Designing a minibinder against a YbjN domain protein

The target is a YbjN domain-containing protein from Actinacidiphila oryziradicis, and the sequence used here may represent just one domain of it. Its binding site combines the residues of several strands with neighboring helices and loops, offering both nonpolar surface and a cluster of acidic side chains. All structures and outcomes described here come from computation, and none has been measured experimentally.

Target sequence: MLTLLKMVRAMLAEYGWSLLELPAEVGLGSGLGPGPGLATTITAAGASWPLVILADEQERVLLCYSICPRTVPSDRRSAVAEVLTRINHGLLIGTFELDLDDGEVRLRTSQDVGHAPLTAHLVRSLVGRNIANAERHFPTVESAMTAPGPGQGAAEELRRP

Starting binder sequence: DDDDDDDDLNRDYRKRSDEAQYKLIYDLIKRMKNRALRRFRKILDNDGGDGDDPDVDERIDRKFERMMRVFERFMRRIERAIR

The two are predicted to dock like this:
């Protein structure tokens, strides 16, 4: 019996992707039970970031995460959370998440496969829409992570625009 | 429609293999380990135990260290294959 994750690996291998298998403990941070994940890196538009695929094999749900390569400093997490809320309000597919404990931002797409066959189209959509939205929005997220330095007059600039 | 979509997806997303890609995955794995430790300590606290159990931490550390060695060997093979 092929698991969802094995099928995803095989389908992506047809595009030349090599994926690292991650330990079963990976699922603890996603709300899924324990289970292995697949990881690789994505390079697009001059940026690079990790992409992770997880499966809940019992519920037959797939998750895809693009992980922002920088974490949010603790004093910027509230500001970034607001930015992510505004981005999410406009998304058709996917959801940005912020871990308030370590500052990681990630973009989640998901597919409830259920009793249906897993098709190559669903895998391309799960992964392709994830990468497209990460590429589109990660620059805004990274910009929001940085506060202007005190010597640069940041407060004066914000009042002017 | 049928050939451009496949080629664009493959070409756009796998241009590079270098030390920066290795570091991205390495940093992610370290965060995953730290999250696992935090969640496991919360489970122990909720069960009325001390959330600071060195034997649990050591077991998780060993699992993640073994995975890191496997990952490092895997990434070096990918870097050689791309070159």
């Amino acid at each position: 019996m092929l698991t969802l994750l094995k099928m995803v690996r095989a389908m992506l291998a047809e595009y030349g992707w090599s994926l690292l298998e991650l330990p079963a403990e990976v699922g603890l941070g996603s709300g899924l039970g324990p289970g292995p994940g697949l990881a690789t890196t994505i390079t697009a538009a001059g940026a690079s970031w990790p992409l992770v695929i997880l499966a809940d094999e019992q519920e037959r749900v797939l998750l895809c995460y693009s992980i922002c390569p920088r974490t949010v400093p603790s004093d910027r997490r509230s500001a970034v959370a607001e930015v992510l809320t505004r981005i999410n309000h406009g998304l058709l597919i996917g959801t940005f998440e912020l871990d308030l404990d370590d500052g990681e931002v990630r973009l989640r797409t998901s597919q409830d496969v259920g009793h249906a066959p897993l098709t190559a189209h669903l895998v391309r959509s799960l992964v392709g829409r994830n990468i497209a939205n990460a590429e589109r929005h990660f620059p805004t997220v990274e910009s929001a992570m940085t506060a202007p330095g005190p010597g640069q007059g940041a407060a004066e600039e914000l009042r002017r625009p | 429609d049928d050939d451009d979509d496949d080629d664009d997806l493959n070409r756009d997303y796998r241009k590079r293999s270098d030390e920066a890609q290795y570091k991205l995955i390495y940093d992610l794995i370290k965060r995953m380990k730290n999250r696992a430790l935090r969640r496991f300590r919360k489970i122990l606290d909720n069960d009325g135990g001390d959330g600071d159990d060195p034997d649990v931490d050591e077991r998780i550390d060993r699992k993640f260290e073994r995975m890191m060695r496997v990952f490092e060997r895997f990434m070096r093979r990918i870097e050689r294959a791309i070159r």

The binder has 83 residues and three helices, the second of which supplies most of its contacts. Each design is made from the best one so far, called the baseline, and is compared with it.

The first design carries Y13→F/F74→Y. Binder Y13, in helix 1, packs against target I42, A44 and I131, while binder F74, in helix 3, rests on target L20. The predicted verdict is an equivalent binder, so the baseline stays. F13 touches target W17, I42 and I131, and Y74 keeps its contact with target L20. Both rings survive the exchange, which suggests that a hydroxyl matters little at either position.

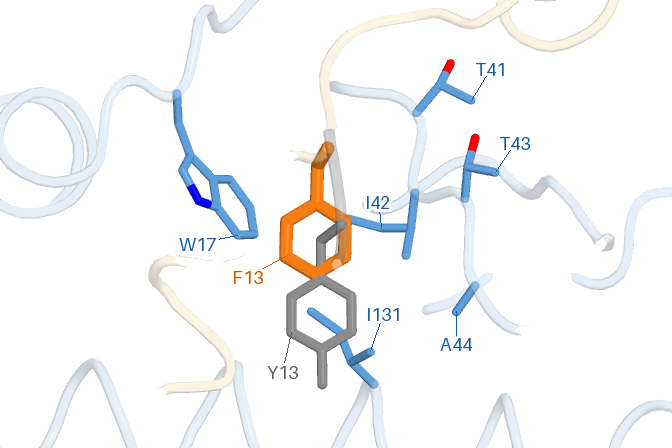
Y13→F beside target W17, I42, A44 and I131, with the old side chain gray, the new one orange and target residues blue. Throughout, dashed lines are the polar contacts of just the one model drawn; the text follows the consensus of the predictions, so the two can differ.

The next design is Y13→E/A36→P. Binder Y13 sits on the same nonpolar patch, and A36, in helix 2, only grazes target L28. This binder is predicted to underperform the baseline by a wide margin and is discarded. It has no reliably placed complex from which to read contacts. A carboxylate suits a nonpolar patch poorly and proline disrupts helices, so either mutation could be responsible.

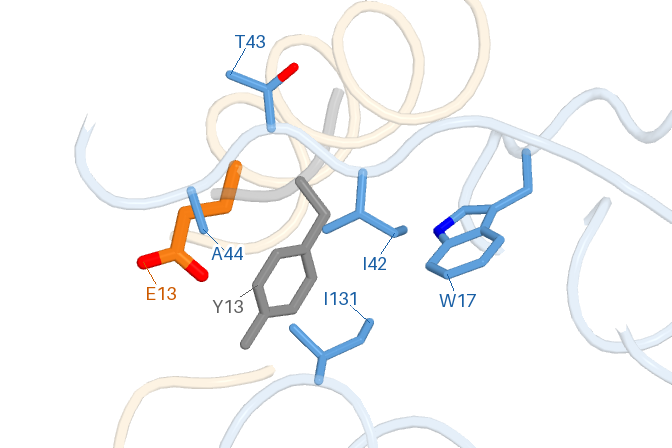
Y13→E laid onto the earlier pose, near target W17, I42, A44 and I131.

In I29→S/R39→M, both mutations fall in helix 2. Binder I29 packs on target L22, and R39 lies against target L28 and hydrogen bonds to its backbone. In sum, the prediction is a neutral change, and neither mutation is kept. S29 hardly reaches target L22 and M39 has no lasting contact, but binder Y22 and F71 pick up target L20 and P23. These gains may offset the losses.

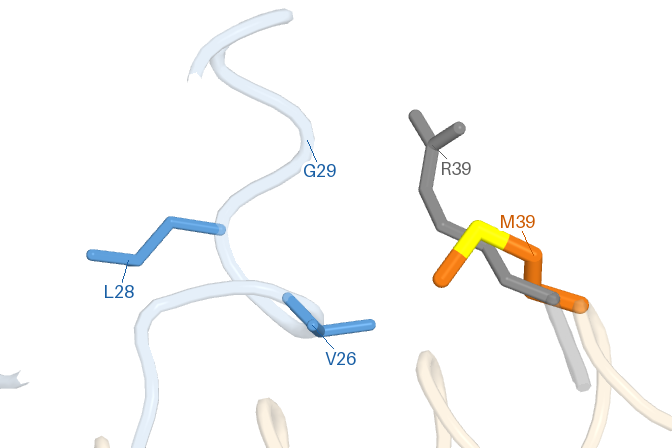
R39→M with target V26, L28 and G29.

R39→Y alters only the arginine that hydrogen bonds to the backbone of target L28. The computed verdict is again an equivalent binder, leaving the baseline in place. Y39 packs on target L28 and G29, and binder F40 also reaches target L28. The hydrogen bond seems dispensable in this pose.

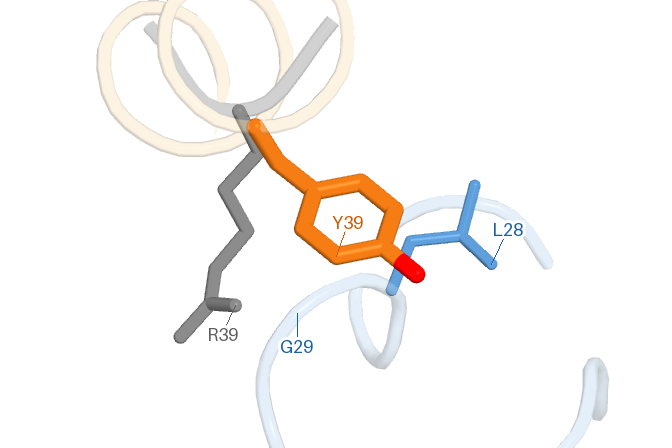
R39→Y with target L28 and G29.

K63→E reverses the charge of a helix 3 residue that brushes target E25. The binder with this mutation is expected to match the baseline, and it is not adopted. E63 makes no consistent contact, so the position probably lies too far out for its charge to count.

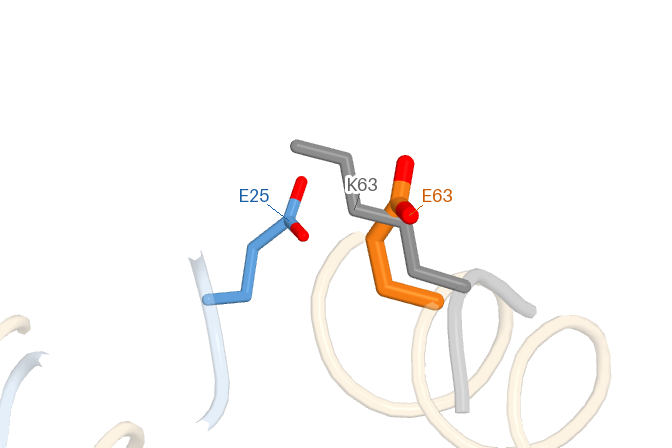
K63→E with target E25.

A20→L enlarges a residue in the binder's loop between helices 1 and 2, where alanine has no regular partner on the target. The predicted result is an improvement, and this design becomes the baseline. The new leucine packs on target S18 and T40, and the binder shifts. Its Y13 leaves target I42 and A44 for Y15 and R124, while its L9 reaches target G128. The leucine probably fills space that alanine leaves empty, though the altered pose may contribute too.

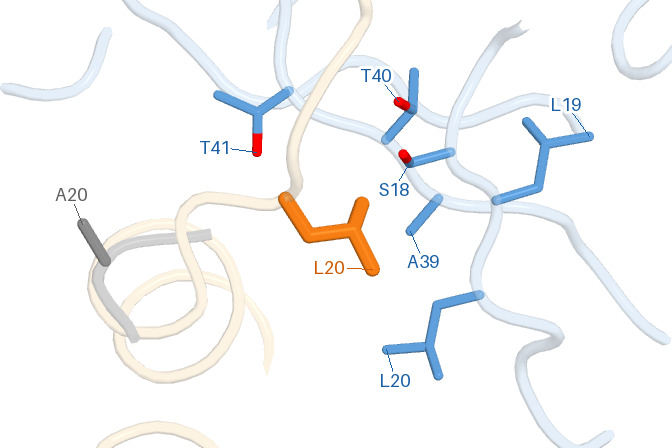
A20→L, with the old binder laid onto the new pose, near target S18, L20 and T40.

N10→R changes a helix 1 residue that now lies against target R124. The verdict from the prediction is an equivalent binder, and N10 is retained. R10 still packs on target R124 but brings two positive charges together. Elsewhere, binder Y13 gains a hydrogen bond to the backbone of target G128, and K42 pairs with target D101, while R38 loses target D99. The changes may roughly cancel.

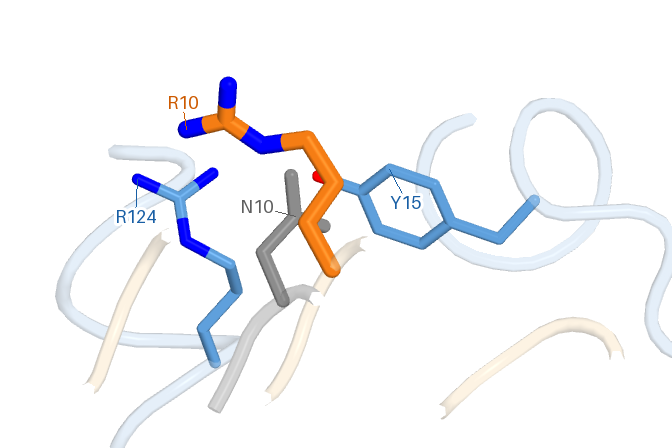
N10→R with target Y15 and R124.

L20→S replaces the binder leucine that packs on target S18 and T40. This variant is predicted to underperform the baseline, so leucine stays. Serine finds no stable contact, the pose shifts, and the contacts of binder L9 with target G128 and of Y13 with target Y15 and R124 disappear. Alanine and serine both fare worse than leucine, suggesting that position 20 needs nonpolar bulk.

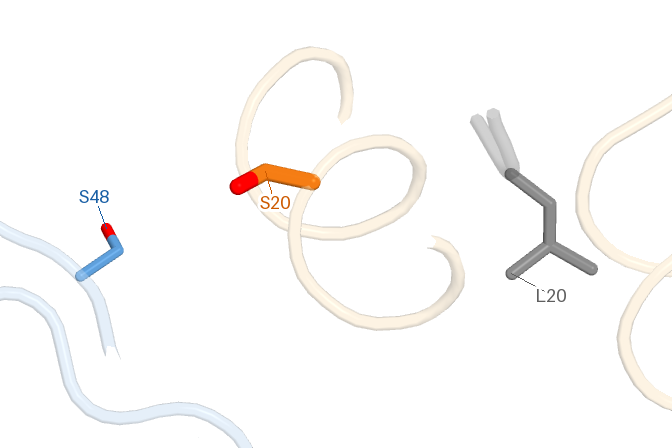
L20→S, with the old binder laid onto the new pose, near target S48.

The next design combines K15→G/R16→Y/R39→Y. In the binder, K15 has no persistent contact and R39 now only skims target L28. R16, in helix 1, packs on target I42 and A44, forms a salt bridge with E135 and shares a backbone hydrogen bond with T43. The combination is a predicted setback and is dropped. In a shifted pose, G15 scarcely touches target T43, Y16 lies on T41 and Y39 on G29. Glycine may loosen helix 1, but no single mutation can be blamed.

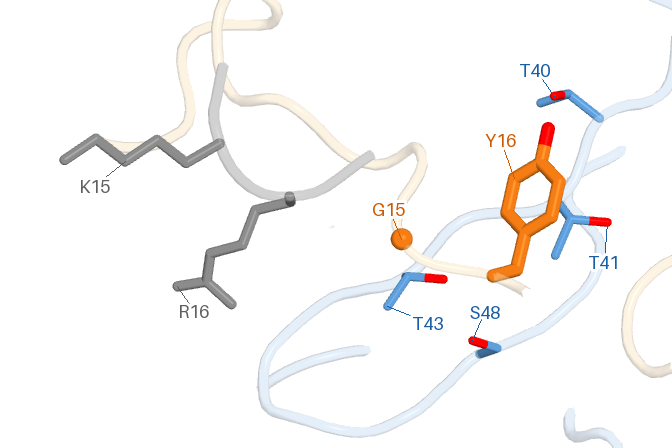
R16→Y and K15→G, with the old binder laid onto the new pose, near target T40, T41, T43 and S48.

R35→W changes a helix 2 arginine that forms salt bridges with target D99, D102 and E104, close to the positive R106. The predicted verdict is a severely impaired binder, and the baseline stands. W35 loses all these salt bridges and makes only glancing contact with target L28. A neutral ring cannot complement the acidic cluster, which probably explains the drop.

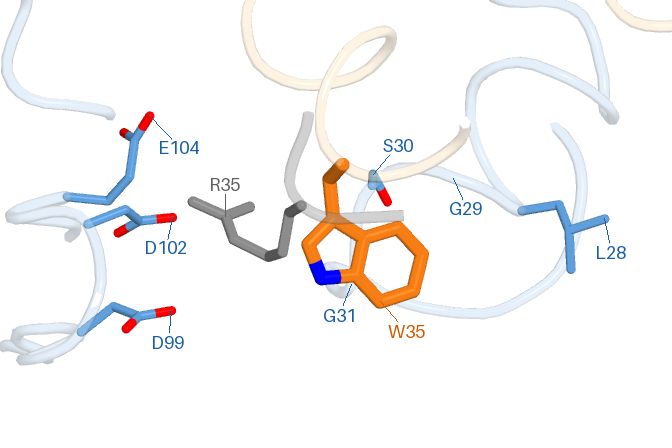
R35→W with target L28, D99, D102 and E104.

L24→M/I25→S/R31→N alters the early part of helix 2. Binder L24 packs on target T41, S48, W49 and P50, and I25 on target L20. Binder R31 lies against target T71 and forms a salt bridge with E104. This binder is predicted to fall far short of the baseline and is set aside. Its position on the target is too uncertain to assign contacts. Losing nonpolar packing and a salt bridge together is a plausible cause, but the mutations cannot be separated.

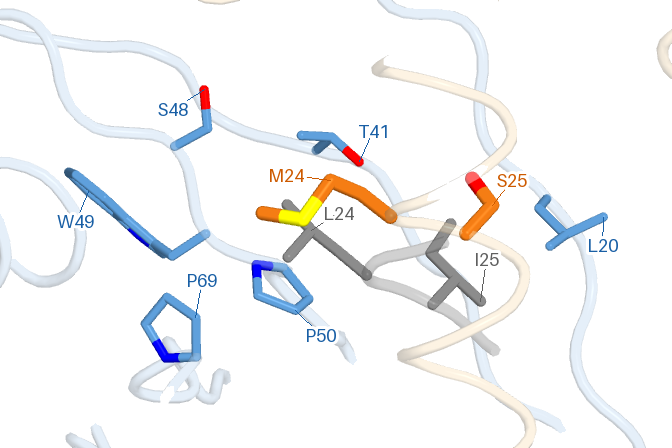
L24→M and I25→S with target L20, T41, S48, W49 and P50.

Another design carries Q21→D/L28→Y/M32→L. Binder Q21, in the loop, packs on target T41, bonds to it through the backbone and also hydrogen bonds to S48. In helix 2, binder L28 touches target P50 and I67, and M32 touches target V26. Together the mutations give a predicted improvement, and all enter the baseline. D21 keeps the T41 contacts but not the bond to S48. Y28 extends to target V52, and the new leucine meets target S30 and L32. Binder R39 also gains a hydrogen bond to the backbone of target G29. Fuller packing along helix 2 may be the reason, though the credit belongs to the group.

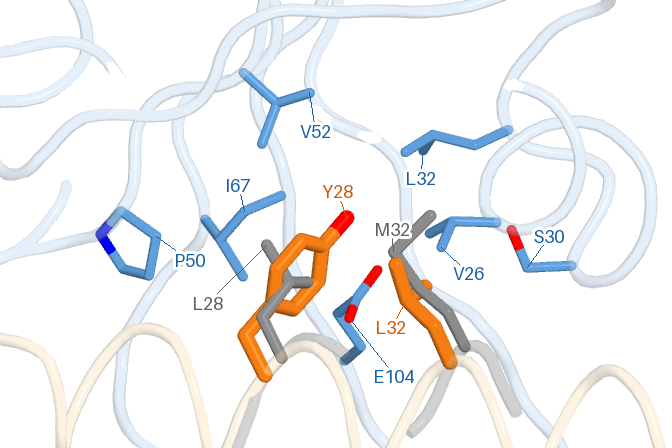
Binder L28→Y and M32→L with target V26, S30, L32, P50, V52 and I67.

R16→Y/M67→V follows. Binder R16 still packs on target I42 and A44, bonds to T43 and pairs with E135, while M67, in helix 3, touches target E25 and G29. The computed verdict is an improved binder, which becomes the baseline. Y16 gives up the salt bridge but keeps the packing and backbone bond, and adds target I131. V67 retains only target E25. The ring plausibly suits this nonpolar patch, although M67→V may contribute. The same tyrosine lies on target T41 in the earlier design with K15→G, so its fit apparently depends on context.

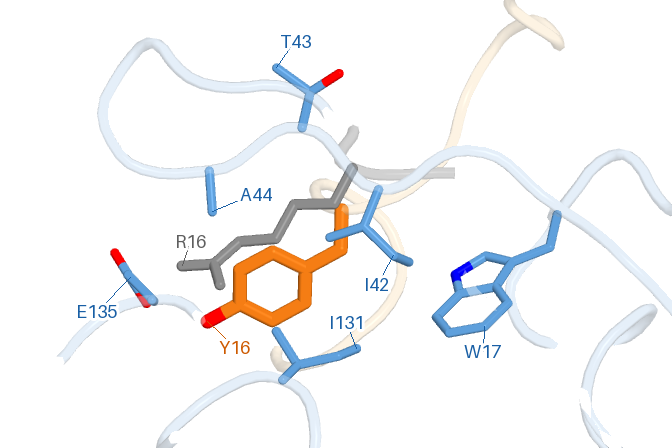
R16→Y with target I42, T43, A44, I131 and E135.

R35→K revisits the arginine paired with target D99, D102 and E104. The lysine binder is predicted to match the baseline, so arginine remains. K35 preserves all these salt bridges and also packs on target S30. Set beside the tryptophan result, this suggests that positive charge matters more than the exact side chain.

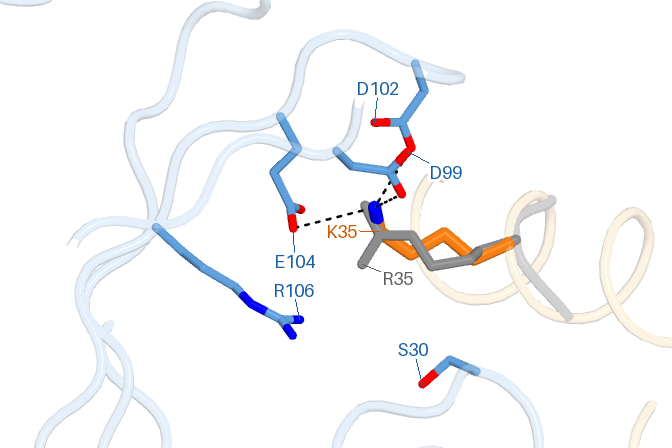
R35→K with target S30, D99, D102, E104 and R106.

L9→H changes a helix 1 leucine resting on target R124. The prediction amounts to a neutral change, and the mutation is not kept. H9 makes only slight contact with that arginine, while binder R66 gains a salt bridge with target E25. The leucine's packing appears to be a minor contribution.

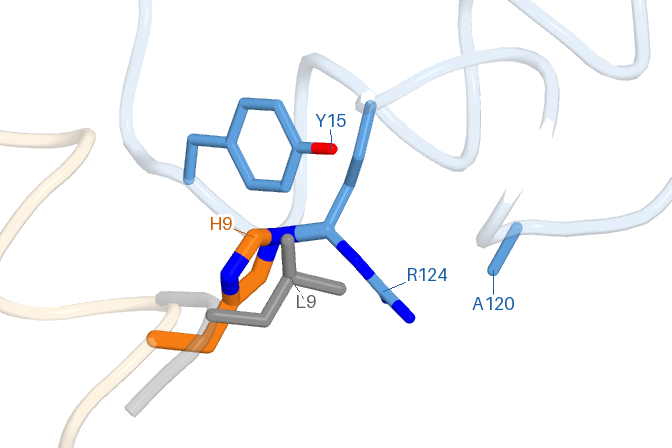
L9→H with target Y15, A120 and R124.

The best design overall carries R16→Y/A20→L/Q21→D/L28→Y/M32→L/M67→V. It is predicted to bind far better than the starting design, and its interface is modelled with confidence.

Final binder sequence: DDDDDDDDLNRDYRKYSDELDYKLIYDYIKRLKNRALRRFRKILDNDGGDGDDPDVDERIDRKFERVMRVFERFMRRIERAIR

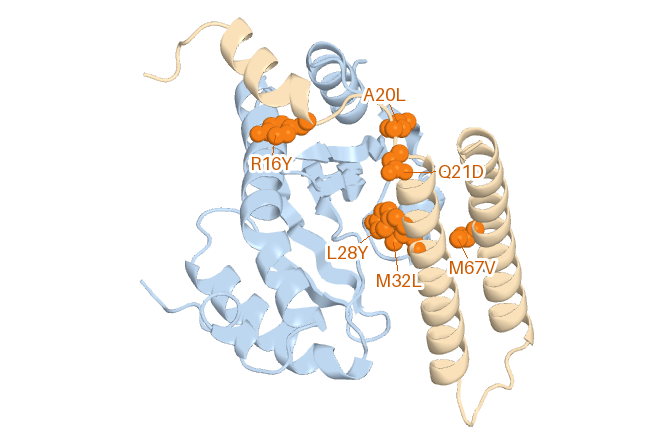
The final complex, with the target pale blue, the binder pale orange and side chains that differ from the start shown as orange spheres.

For this target, the predictions most clearly favor a bulky nonpolar residue at binder position 20, against target S18 and T40, and arginine or lysine at position 35, facing target D99, D102 and E104. With less certainty, since the mutations come in groups, they favor tyrosine at binder 16 on target I42, A44 and I131, tyrosine at 28 on target P50 and I67, and an aromatic ring at 13. They also support retaining binder L24 and I25 for packing and R31 for its salt bridge to target E104. Binder positions 9, 10, 39 and 63 tolerate the single mutations tried. The predictions disfavor small residues at 20 and tryptophan at 35, and give reason for caution about an acid at 13, glycine or proline within the binding helices, and stripping several contacts from helix 2 at once.